# Interface edits in a minibinder against a calcineurin-like phosphoesterase

The target was a calcineurin-like phosphoesterase domain-containing protein from Alphaproteobacteria.

Target sequence: MLKFVVLADIHLVPEGKLSHGLDTYDRLEQAVSYVNEVHGDADFVVFAGDLADRGEAEAYARFKTAISPFAMPTYLTLGNHDQRPTFLEVFPGTENSETGCMDHVIDQDGQRIIVLDSSEPDLWGSGQLSAAQISWLRARLAEVPDTPVVIVLHHNITPFSVQTDFIILEENAAFAEAVLSQGNVRQVISGHVHMTTSGNYRGVPFCTFAGAHYNIDPMMVDKSGPVPTEPGRYVSPVPRREGPGQLAVVLCDADSVVVHMENFLDRHLVLAPDLFAWS

Starting binder sequence: DDDDDDDDDFDDFDISDFVDEDLTIEEMFEAFLEAANKKGVSASVALQRMKRFFFDKLGVPFDEFSKAFRQARKKLKEKGIGRGRRYFFI

Predicted starting complex, target first:
Amino acid sequence: MLKFVVLADIHLVPEGKLSHGLDTYDRLEQAVSYVNEVHGDADFVVFAGDLADRGEAEAYARFKTAISPFAMPTYLTLGNHDQRPTFLEVFPGTENSETGCMDHVIDQDGQRIIVLDSSEPDLWGSGQLSAAQISWLRARLAEVPDTPVVIVLHHNITPFSVQTDFIILEENAAFAEAVLSQGNVRQVISGHVHMTTSGNYRGVPFCTFAGAHYNIDPMMVDKSGPVPTEPGRYVSPVPRREGPGQLAVVLCDADSVVVHMENFLDRHLVLAPDLFAWS
Amino acid sequence: DDDDDDDDDFDDFDISDFVDEDLTIEEMFEAFLEAANKKGVSASVALQRMKRFFFDKLGVPFDEFSKAFRQARKKLKEKGIGRGRRYFFI
């Protein structure tokens, strides 16, 4: 059975800075400690994008330092906050030679995990996969028609009828067609939206997890928009909460993919064993 | 300021000037975003003005608004407009 952890939405910042009032370096350190302590038997960790809050070189250097204690291999891809040229200055030679992006294949225990880089800064928060990346994805699926596949990327693959629909994976119908081309993809896993959601888009099963940063509560069919609170200022009505830090633990075997959403912060006390005594 | 809250200190940029009943919502958004980029208005401020006018005032459904916004950004990218601008809603 394959076991891996997915982390996302780290939003790391340069030393001495916060992101939305959160110490994202401290939160990342706690995620690393949690995974090593609780899931030290995981085969690897995938980071599903938004590693640095503004794609700064110092933030990537601090990210590299913070993840070095992991007891298992890590695979990194990028989100809408990242800057690929700056990332590659800090992590040289980690890009896929065919696509130039952070696109990876991991083969283990009769499973294939495909990690895709949907970062496209010129879309102002939306994601995109180039024609070369879609061709690469199709080829990676076609070469293993009888192998179960899980796909991990940063962007959610469809609108959710919620406030985050401004920024999703673009050309998502073409992506879904590629994913379904061989019938071997069992799950797509994303971050980006800072919320826990599961669904099905055109036959593609997907889920998102809230990630390591703030959380967003979904507001469906939302007609409310930002309103001024003072002259010249606008405040979004969508609250952002200090979240408990969520990661995904993924278990894969011949028959199933299971995704457990777990908090690495705010874990509450383990109940004493005598509370389970039968009397 | 790195928190994505931008101050808009110019008043000569009226979004109502981009309303045209012969245009789709997407086409109006494209024209507005292109003009906002030319004036140096941040992506965050441009989006907030569009939300206030089209969503809040005119009552455009949010799913229609968000779709039109995404399509307009794609058109600007195809034209090479707004390269390197950052919008960090999430």

All structures and binding outcomes described here were computed, and none came from an experiment.

## The binder's helices and C-terminal tail

The first mutant, L76K/F88Y/I90V, was far inferior to the starting design by the score. In the binder's tail, Phe88 had rested against target Arg54 and His81. Binder Ile90 had touched target Thr164, Ile167 and His192 while its backbone hydrogen-bonded to Asn80 and His81. Leu76, in the binder's third helix, had no consistent partner. The mutant could not be placed reliably on the target, and no single edit could be blamed.

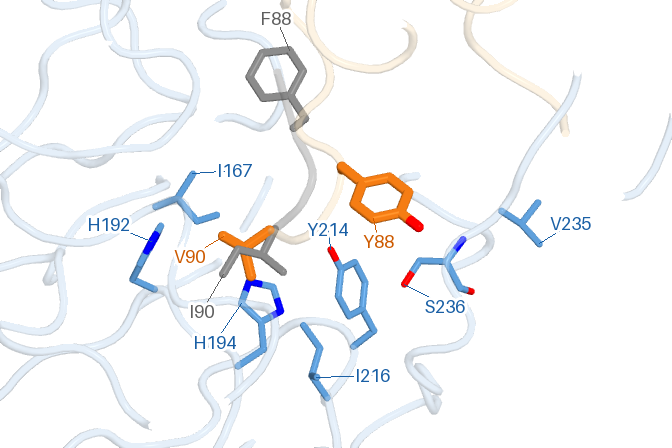
The I90V and F88Y edits near target Ile167, His192, His194 and Val235, with old side chains in gray, new ones in orange and target residues in blue. Each close-up shows one of several predicted models, with close polar atoms joined by dashes; the description keeps to bonds found in a majority of the models.

F65L/F69L/K74A was predicted to destabilize the complex severely. In the third helix, binder Phe69 had leaned on target Phe166 and binder Lys74 had formed a salt bridge with target Glu171, while binder Phe65 made no lasting contact. The edits removed two aromatic rings and a positive charge. Any of these losses might have mattered, but no dependable binding geometry emerged to distinguish them.

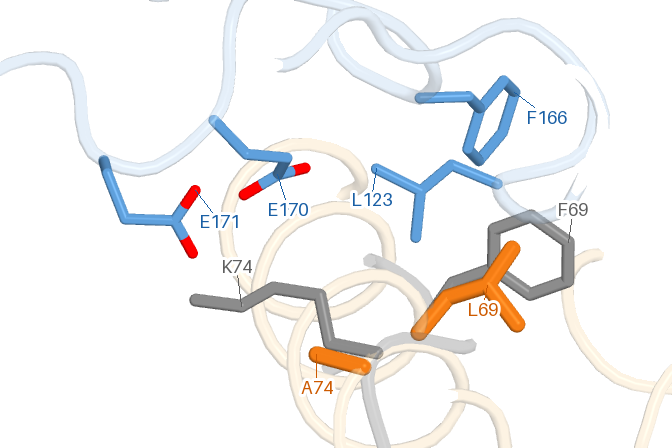
The K74A and F69L edits, overlaid on the parent's pose, with target Leu123, Phe166, Glu170 and Glu171.

The single edit L76W proved far inferior by the score. Binder Leu76 had not engaged the target consistently, and the mutant's placement was uncertain, so the contacts did not explain the result. One possibility was that the bulky indole disturbed packing around the third helix.

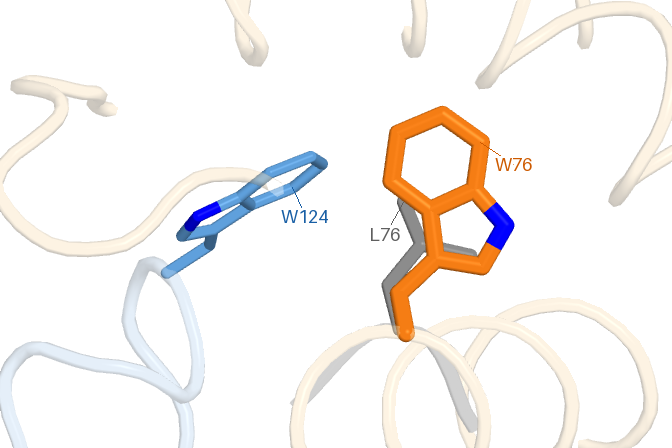
The L76W edit beside target Trp124.

A large destabilization was predicted for R52I/L76R/R83Q. Binder Arg52, in the second helix, had only grazed target Tyr234, whereas Arg83 in the binder's tail had formed a salt bridge with target Asp122. The mutant had no well-defined position on the target. Removing that charge pair might have contributed, but the edits also replaced binder Leu76, where one substitution had already been damaging on its own.

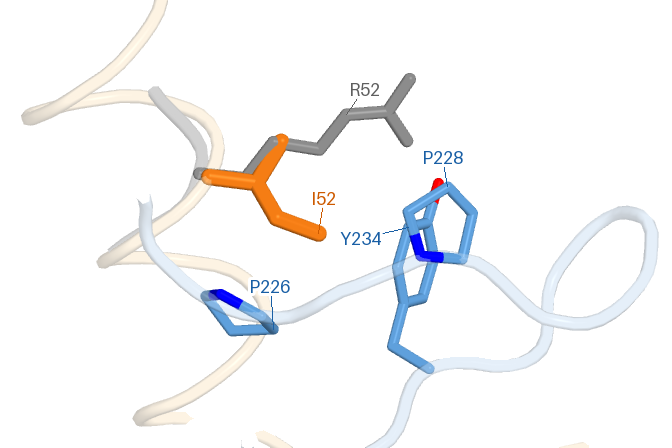
The R52I edit with target Pro226, Pro228 and Tyr234.

By the score, D4N/F55Y/R70K was much inferior to the parent sequence, which was still the starting design. Binder Arg70 had hydrogen-bonded to the backbone of target Asp165, lain against Phe166 and Ile168, and paired with Glu170. Binder Phe55 had touched target Asp222, Lys223 and Gly225, and binder Asp4 had no regular partner. Lysine kept the charge of arginine but lacked its reach and its several hydrogen-bonding nitrogens. With three edits and no trustworthy model of the complex, that explanation remained a guess.

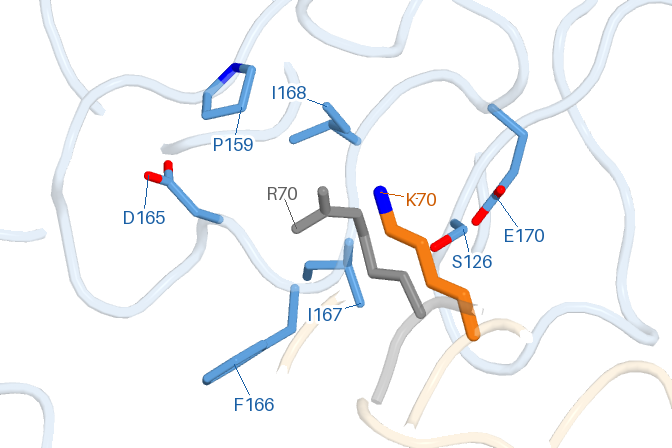
The R70K edit among target Asp165, Phe166, Ile168 and Glu170.

## The target loop around Trp124

A43Y/K77Q/R83N came out about level with the parent sequence by the score and was not kept. Binder Tyr43 lay against target Trp124, as alanine had. Binder Gln77 lost the lysine's contact with target Glu120 but still touched Asp122 and Leu123 and hydrogen-bonded to Gln128. Binder Asn83 gave up the salt bridge to target Asp122.

The binder also shifted. Its Leu47 reached target Trp124 and its Phe62 reached target Val162 and Asp165, while its Arg70 lost the salt bridge to target Glu170 and its Gly82 lost a hydrogen bond to target Trp124. New packing may have offset the missing polar contacts.

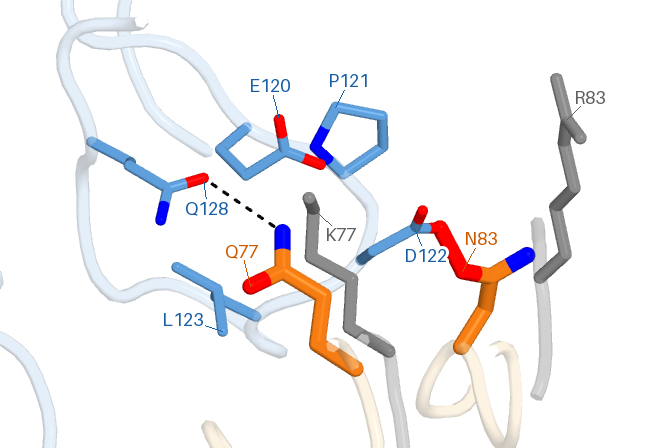
The K77Q and R83N edits with target Glu120, Pro121, Asp122, Leu123 and Gln128.

R73K was predicted to stabilize the complex, and this mutant became the parent sequence. In the third helix, binder Arg73 had simply rested on target Leu123 and Trp124. Lys73 stayed against Trp124 and added hydrogen bonds to target Ser126 and to the backbones of Leu123 and Phe166. Its compact ammonium group apparently fitted among these acceptors better than the broad guanidinium, linking two separate stretches of the target. Binder Phe62 also gained contact with target Val162.

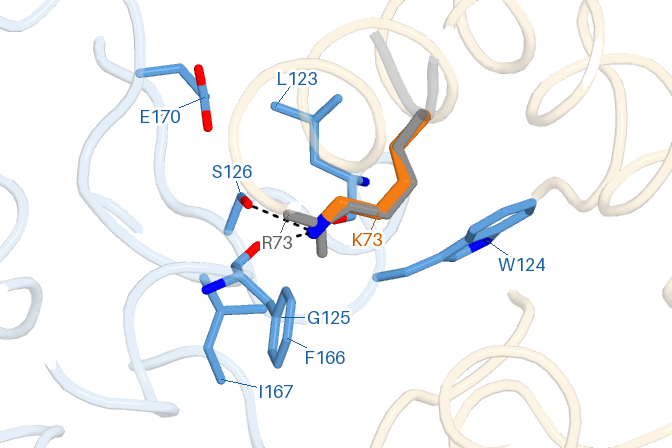
The R73K edit with target Leu123, Trp124, Ser126 and Phe166.

## The target surface around Phe166 and Pro226

The mutant V45T/R49M/S66A was superior by the score, and all three edits were carried forward. Binder positions 45 and 49, in the second helix, had no persistent target contact before or after. In the third helix, Ala66 sat against target Asp165 and Phe166 just as serine had. Alanine's preference for helices, or the removal of a hydroxyl beside an aromatic ring, might have helped, but the unchanged contacts identified no cause.

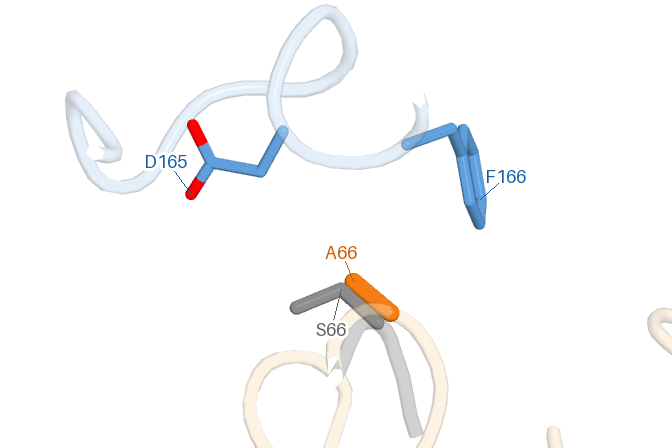
The S66A edit beside target Asp165 and Phe166.

D56N/F62L was predicted to stabilize the complex and entered the parent sequence. Binder Leu62 retained the phenylalanine's contacts with target Val162, Gln163 and Phe166, so an aromatic ring appeared unnecessary there. Binder Asp56 had no stable partner at this stage, and Asn56 only brushed target Pro226. Elsewhere, binder Lys51 gained a hydrogen bond to target Gln163. That bond could have contributed, though neither edit could be credited separately.

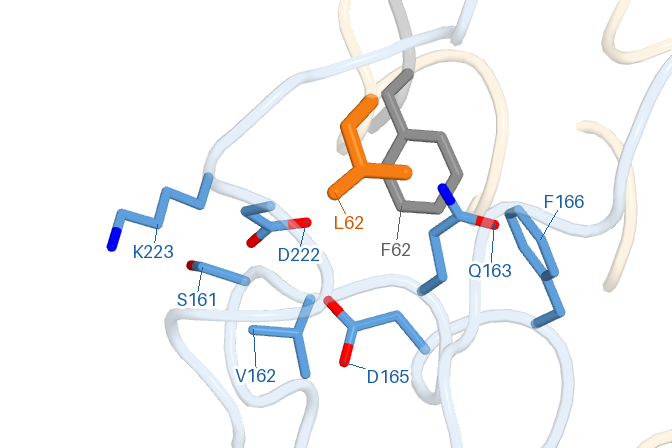
The F62L edit with target Val162, Gln163, Asp165 and Phe166.

With L62V/F65W, the design was far inferior by the score. Binder Trp65 touched target Phe166, as Phe65 did in the parent sequence, but binder Val62 lost the leucine's hold on target Val162, Gln163 and Phe166. Binder Lys51 also lost its hydrogen bond to Gln163 and its contact with Phe166. Valine was probably too short to reach this patch, although crowding by the tryptophan could not be excluded.

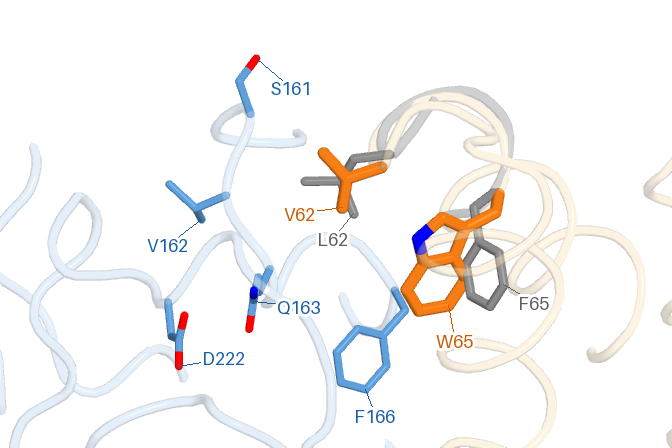
The L62V and F65W edits with target Val162, Gln163 and Phe166.

N56V left the predicted stability essentially unchanged, and the parent sequence kept asparagine. Binder Asn56 had made only glancing contact with target Pro226, and valine made none that lasted. This second-helix side chain seemed to contribute little.

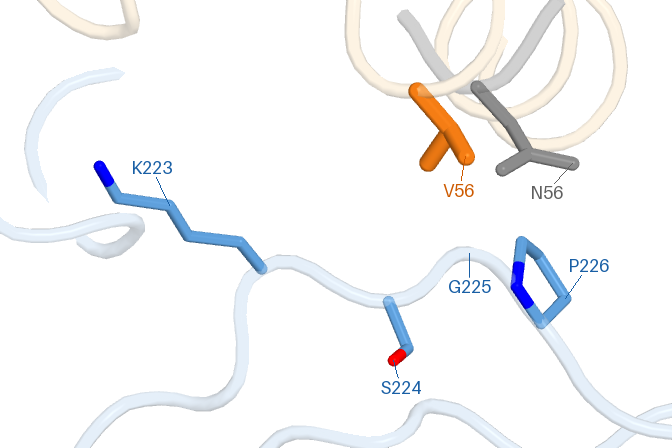
The N56V edit near target Lys223, Ser224, Gly225 and Pro226.

## The charged face of the binder's third helix

The K77V edit was predicted to destabilize the complex greatly. Binder Val77 still touched target Asp122 and Leu123, but it neither reached Glu120 nor hydrogen-bonded to Gln128. Target Glu170 also lost its salt bridge with binder Arg70 and its packing with binder Lys74. The earlier mutant containing K77Q had shared these Glu120 and Glu170 losses at no net cost while keeping the Gln128 bond. This suggested a need for a long polar side chain at position 77, although that mutant's other edits blurred the comparison.

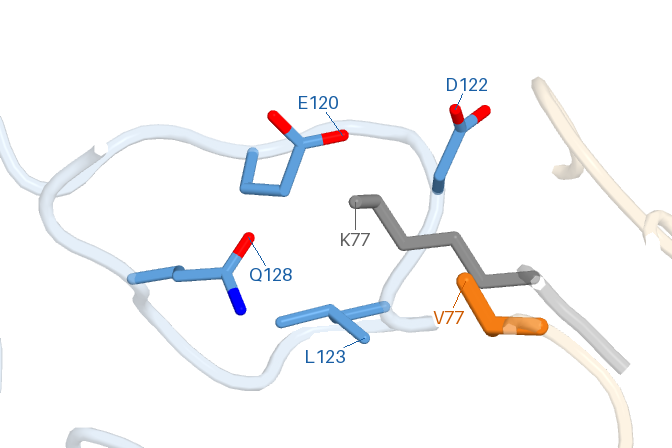
The K77V edit with target Glu120, Asp122, Leu123 and Gln128.

R70H was inferior by the score, and by a wide margin. Binder His70 kept the hydrogen bond to the backbone of target Asp165 and the contact with Phe166. It no longer reached target Ile168, however, and a hydrogen bond replaced its salt bridge to Glu170. Binder Lys73 paired with that glutamate instead, while binder Gln48 and Phe89 lost contact with target Tyr234 and Phe166, respectively. The shorter, mostly neutral imidazole seemed unable to supply arginine's combination of reach and charge.

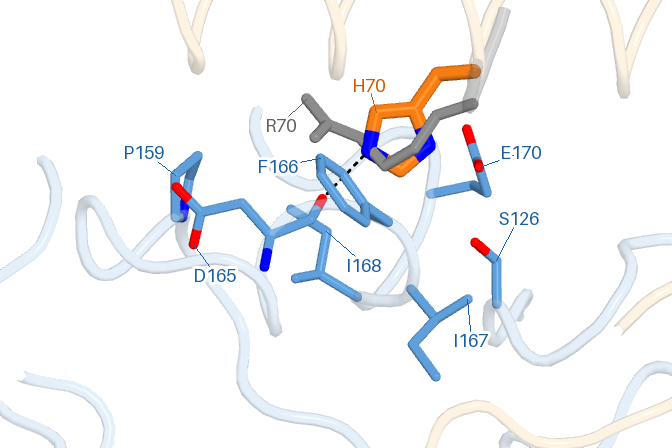
The R70H edit among target Asp165, Phe166, Ile168 and Glu170.

## The binder's tail against target Trp124 and His81

For Y87G, the prediction was a strongly destabilized complex. Binder Tyr87 had lain against target Trp124 and Ile167, whereas glycine only skimmed Trp124 and Gly125. Binder Phe88 picked up contacts with target Trp124, but binder Leu33 lost its own, and binder Arg86 let go of target His81 and Gln83. Removing the side chain probably both stripped away nonpolar surface and loosened the tail.

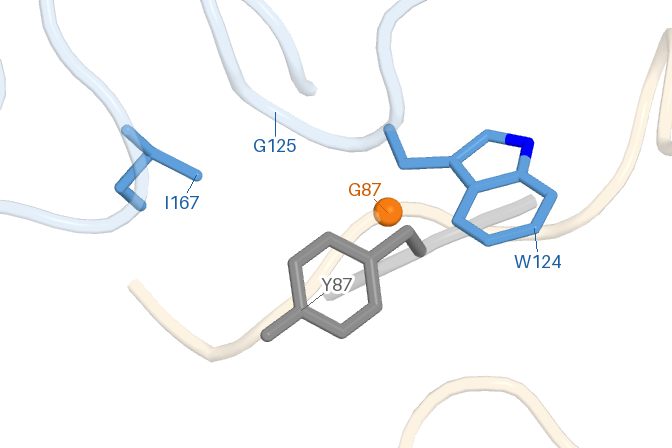
The Y87G edit with target Trp124, Gly125 and Ile167.

R52D/Y87M/I90V was superior by the score and became the parent sequence. Binder Met87 kept the contact with target Trp124, suggesting that a flexible nonpolar chain could stand in for the ring. Binder Val90 preserved the backbone hydrogen bonds to target Asn80 and His81 and the packing with Ile167 and Ile216, while trading Thr164 and His192 for Val193 and His194.

Binder Arg52 had by then settled against target Tyr234, which Asp52 scarcely reached, but neighboring binder Lys51 gained a hydrogen bond to the backbone of target Ser236. The gain could not be assigned to one edit. I90V had also appeared in the first mutant, so its acceptance here pointed toward L76K or F88Y as the source of that earlier loss.

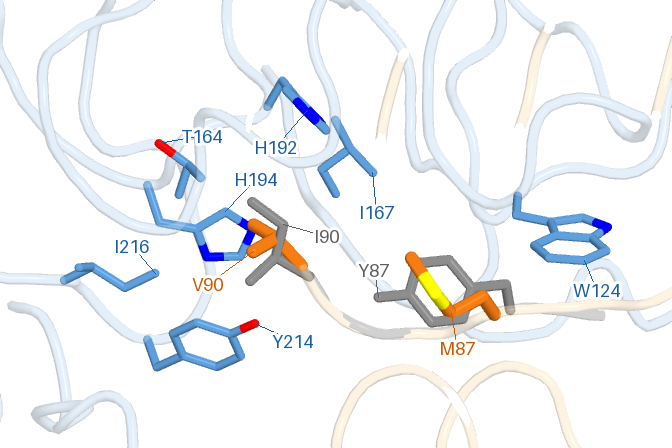
The I90V and Y87M edits with target Trp124, Ile167, His192, His194 and Ile216.

L62I/F88E/F89L was predicted to destabilize the complex substantially and was set aside. Binder Ile62 retained only target Phe166, losing Val162 and Gln163. Binder Glu88 formed salt bridges with target Arg54 and Arg233 but lost the phenylalanine's packing against His81. Binder Leu89 kept its predecessor's partners except target Gln163, and the bond from binder Lys51 to target Ser236 disappeared. The new charge pairs apparently did not repay the lost contacts, perhaps because charged groups had to shed water to form them. As with valine, a β-branched residue at binder position 62 accompanied a large loss, though neither had been tested alone.

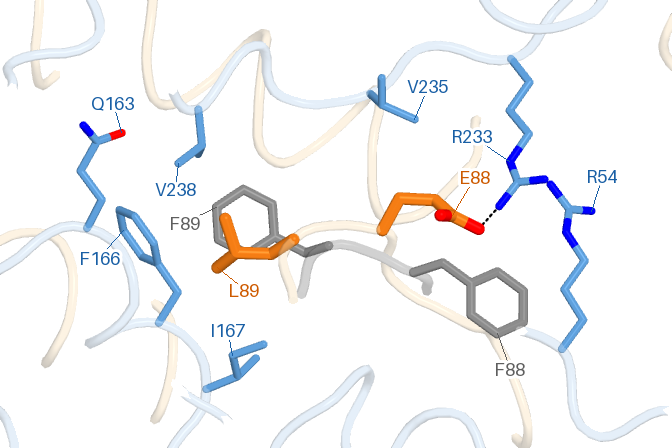
The F89L and F88E edits with target Arg54, Gln163, Phe166, Arg233 and Val238.

## The interface as a whole

The best design carried V45T/R49M/R52D/D56N/F62L/S66A/R73K/Y87M/I90V. It was far superior to the starting design by the score, and its interface was predicted with confidence.

Final binder sequence: DDDDDDDDDFDDFDISDFVDEDLTIEEMFEAFLEAANKKGVSASTALQMMKDFFFNKLGVPLDEFAKAFRQAKKKLKEKGIGRGRRMFFV

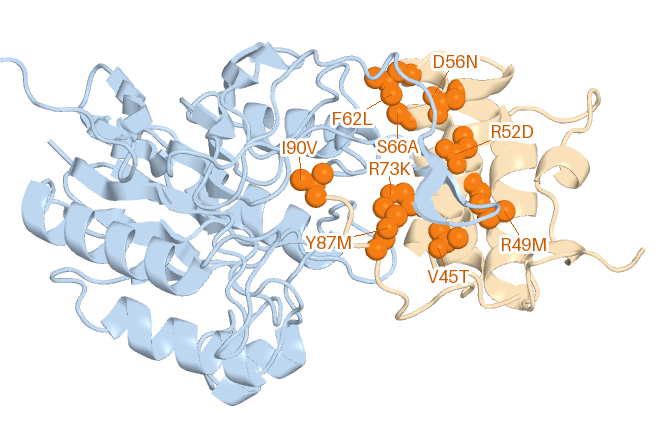
The whole final complex, with the target in pale blue, the binder in pale orange and the side chains that differ from the start as orange spheres.

The predictions favored a binder that covered two aromatic residues of the target with largely nonpolar side chains. Binder Leu47, Leu62, Phe65, Ala66, Phe69 and Phe89 surrounded target Phe166, while binder Leu33, Ala43, Leu76 and Met87 met target Trp124. Leucine or phenylalanine suited binder position 62, and methionine or tyrosine suited position 87.

Along the binder's third helix, they favored long polar side chains matched to each site: arginine at 70 for target Asp165, Ile168 and Glu170, lysine at 73 for target Ser126 and the nearby backbone, and lysine or possibly glutamine at 77 for target Gln128. In the tail, the favored design kept binder Phe88 against target Arg54 and His81. It ended in a branched aliphatic residue whose backbone bonded to target Asn80 and His81.

The predictions argued most directly against histidine at binder position 70, tryptophan at 76, valine at 77 and glycine at 87. On the weaker evidence of combined edits, they also disfavored a positive charge at 76, β-branching at 62, and replacement of the phenylalanines at 65, 69, 88 and 89.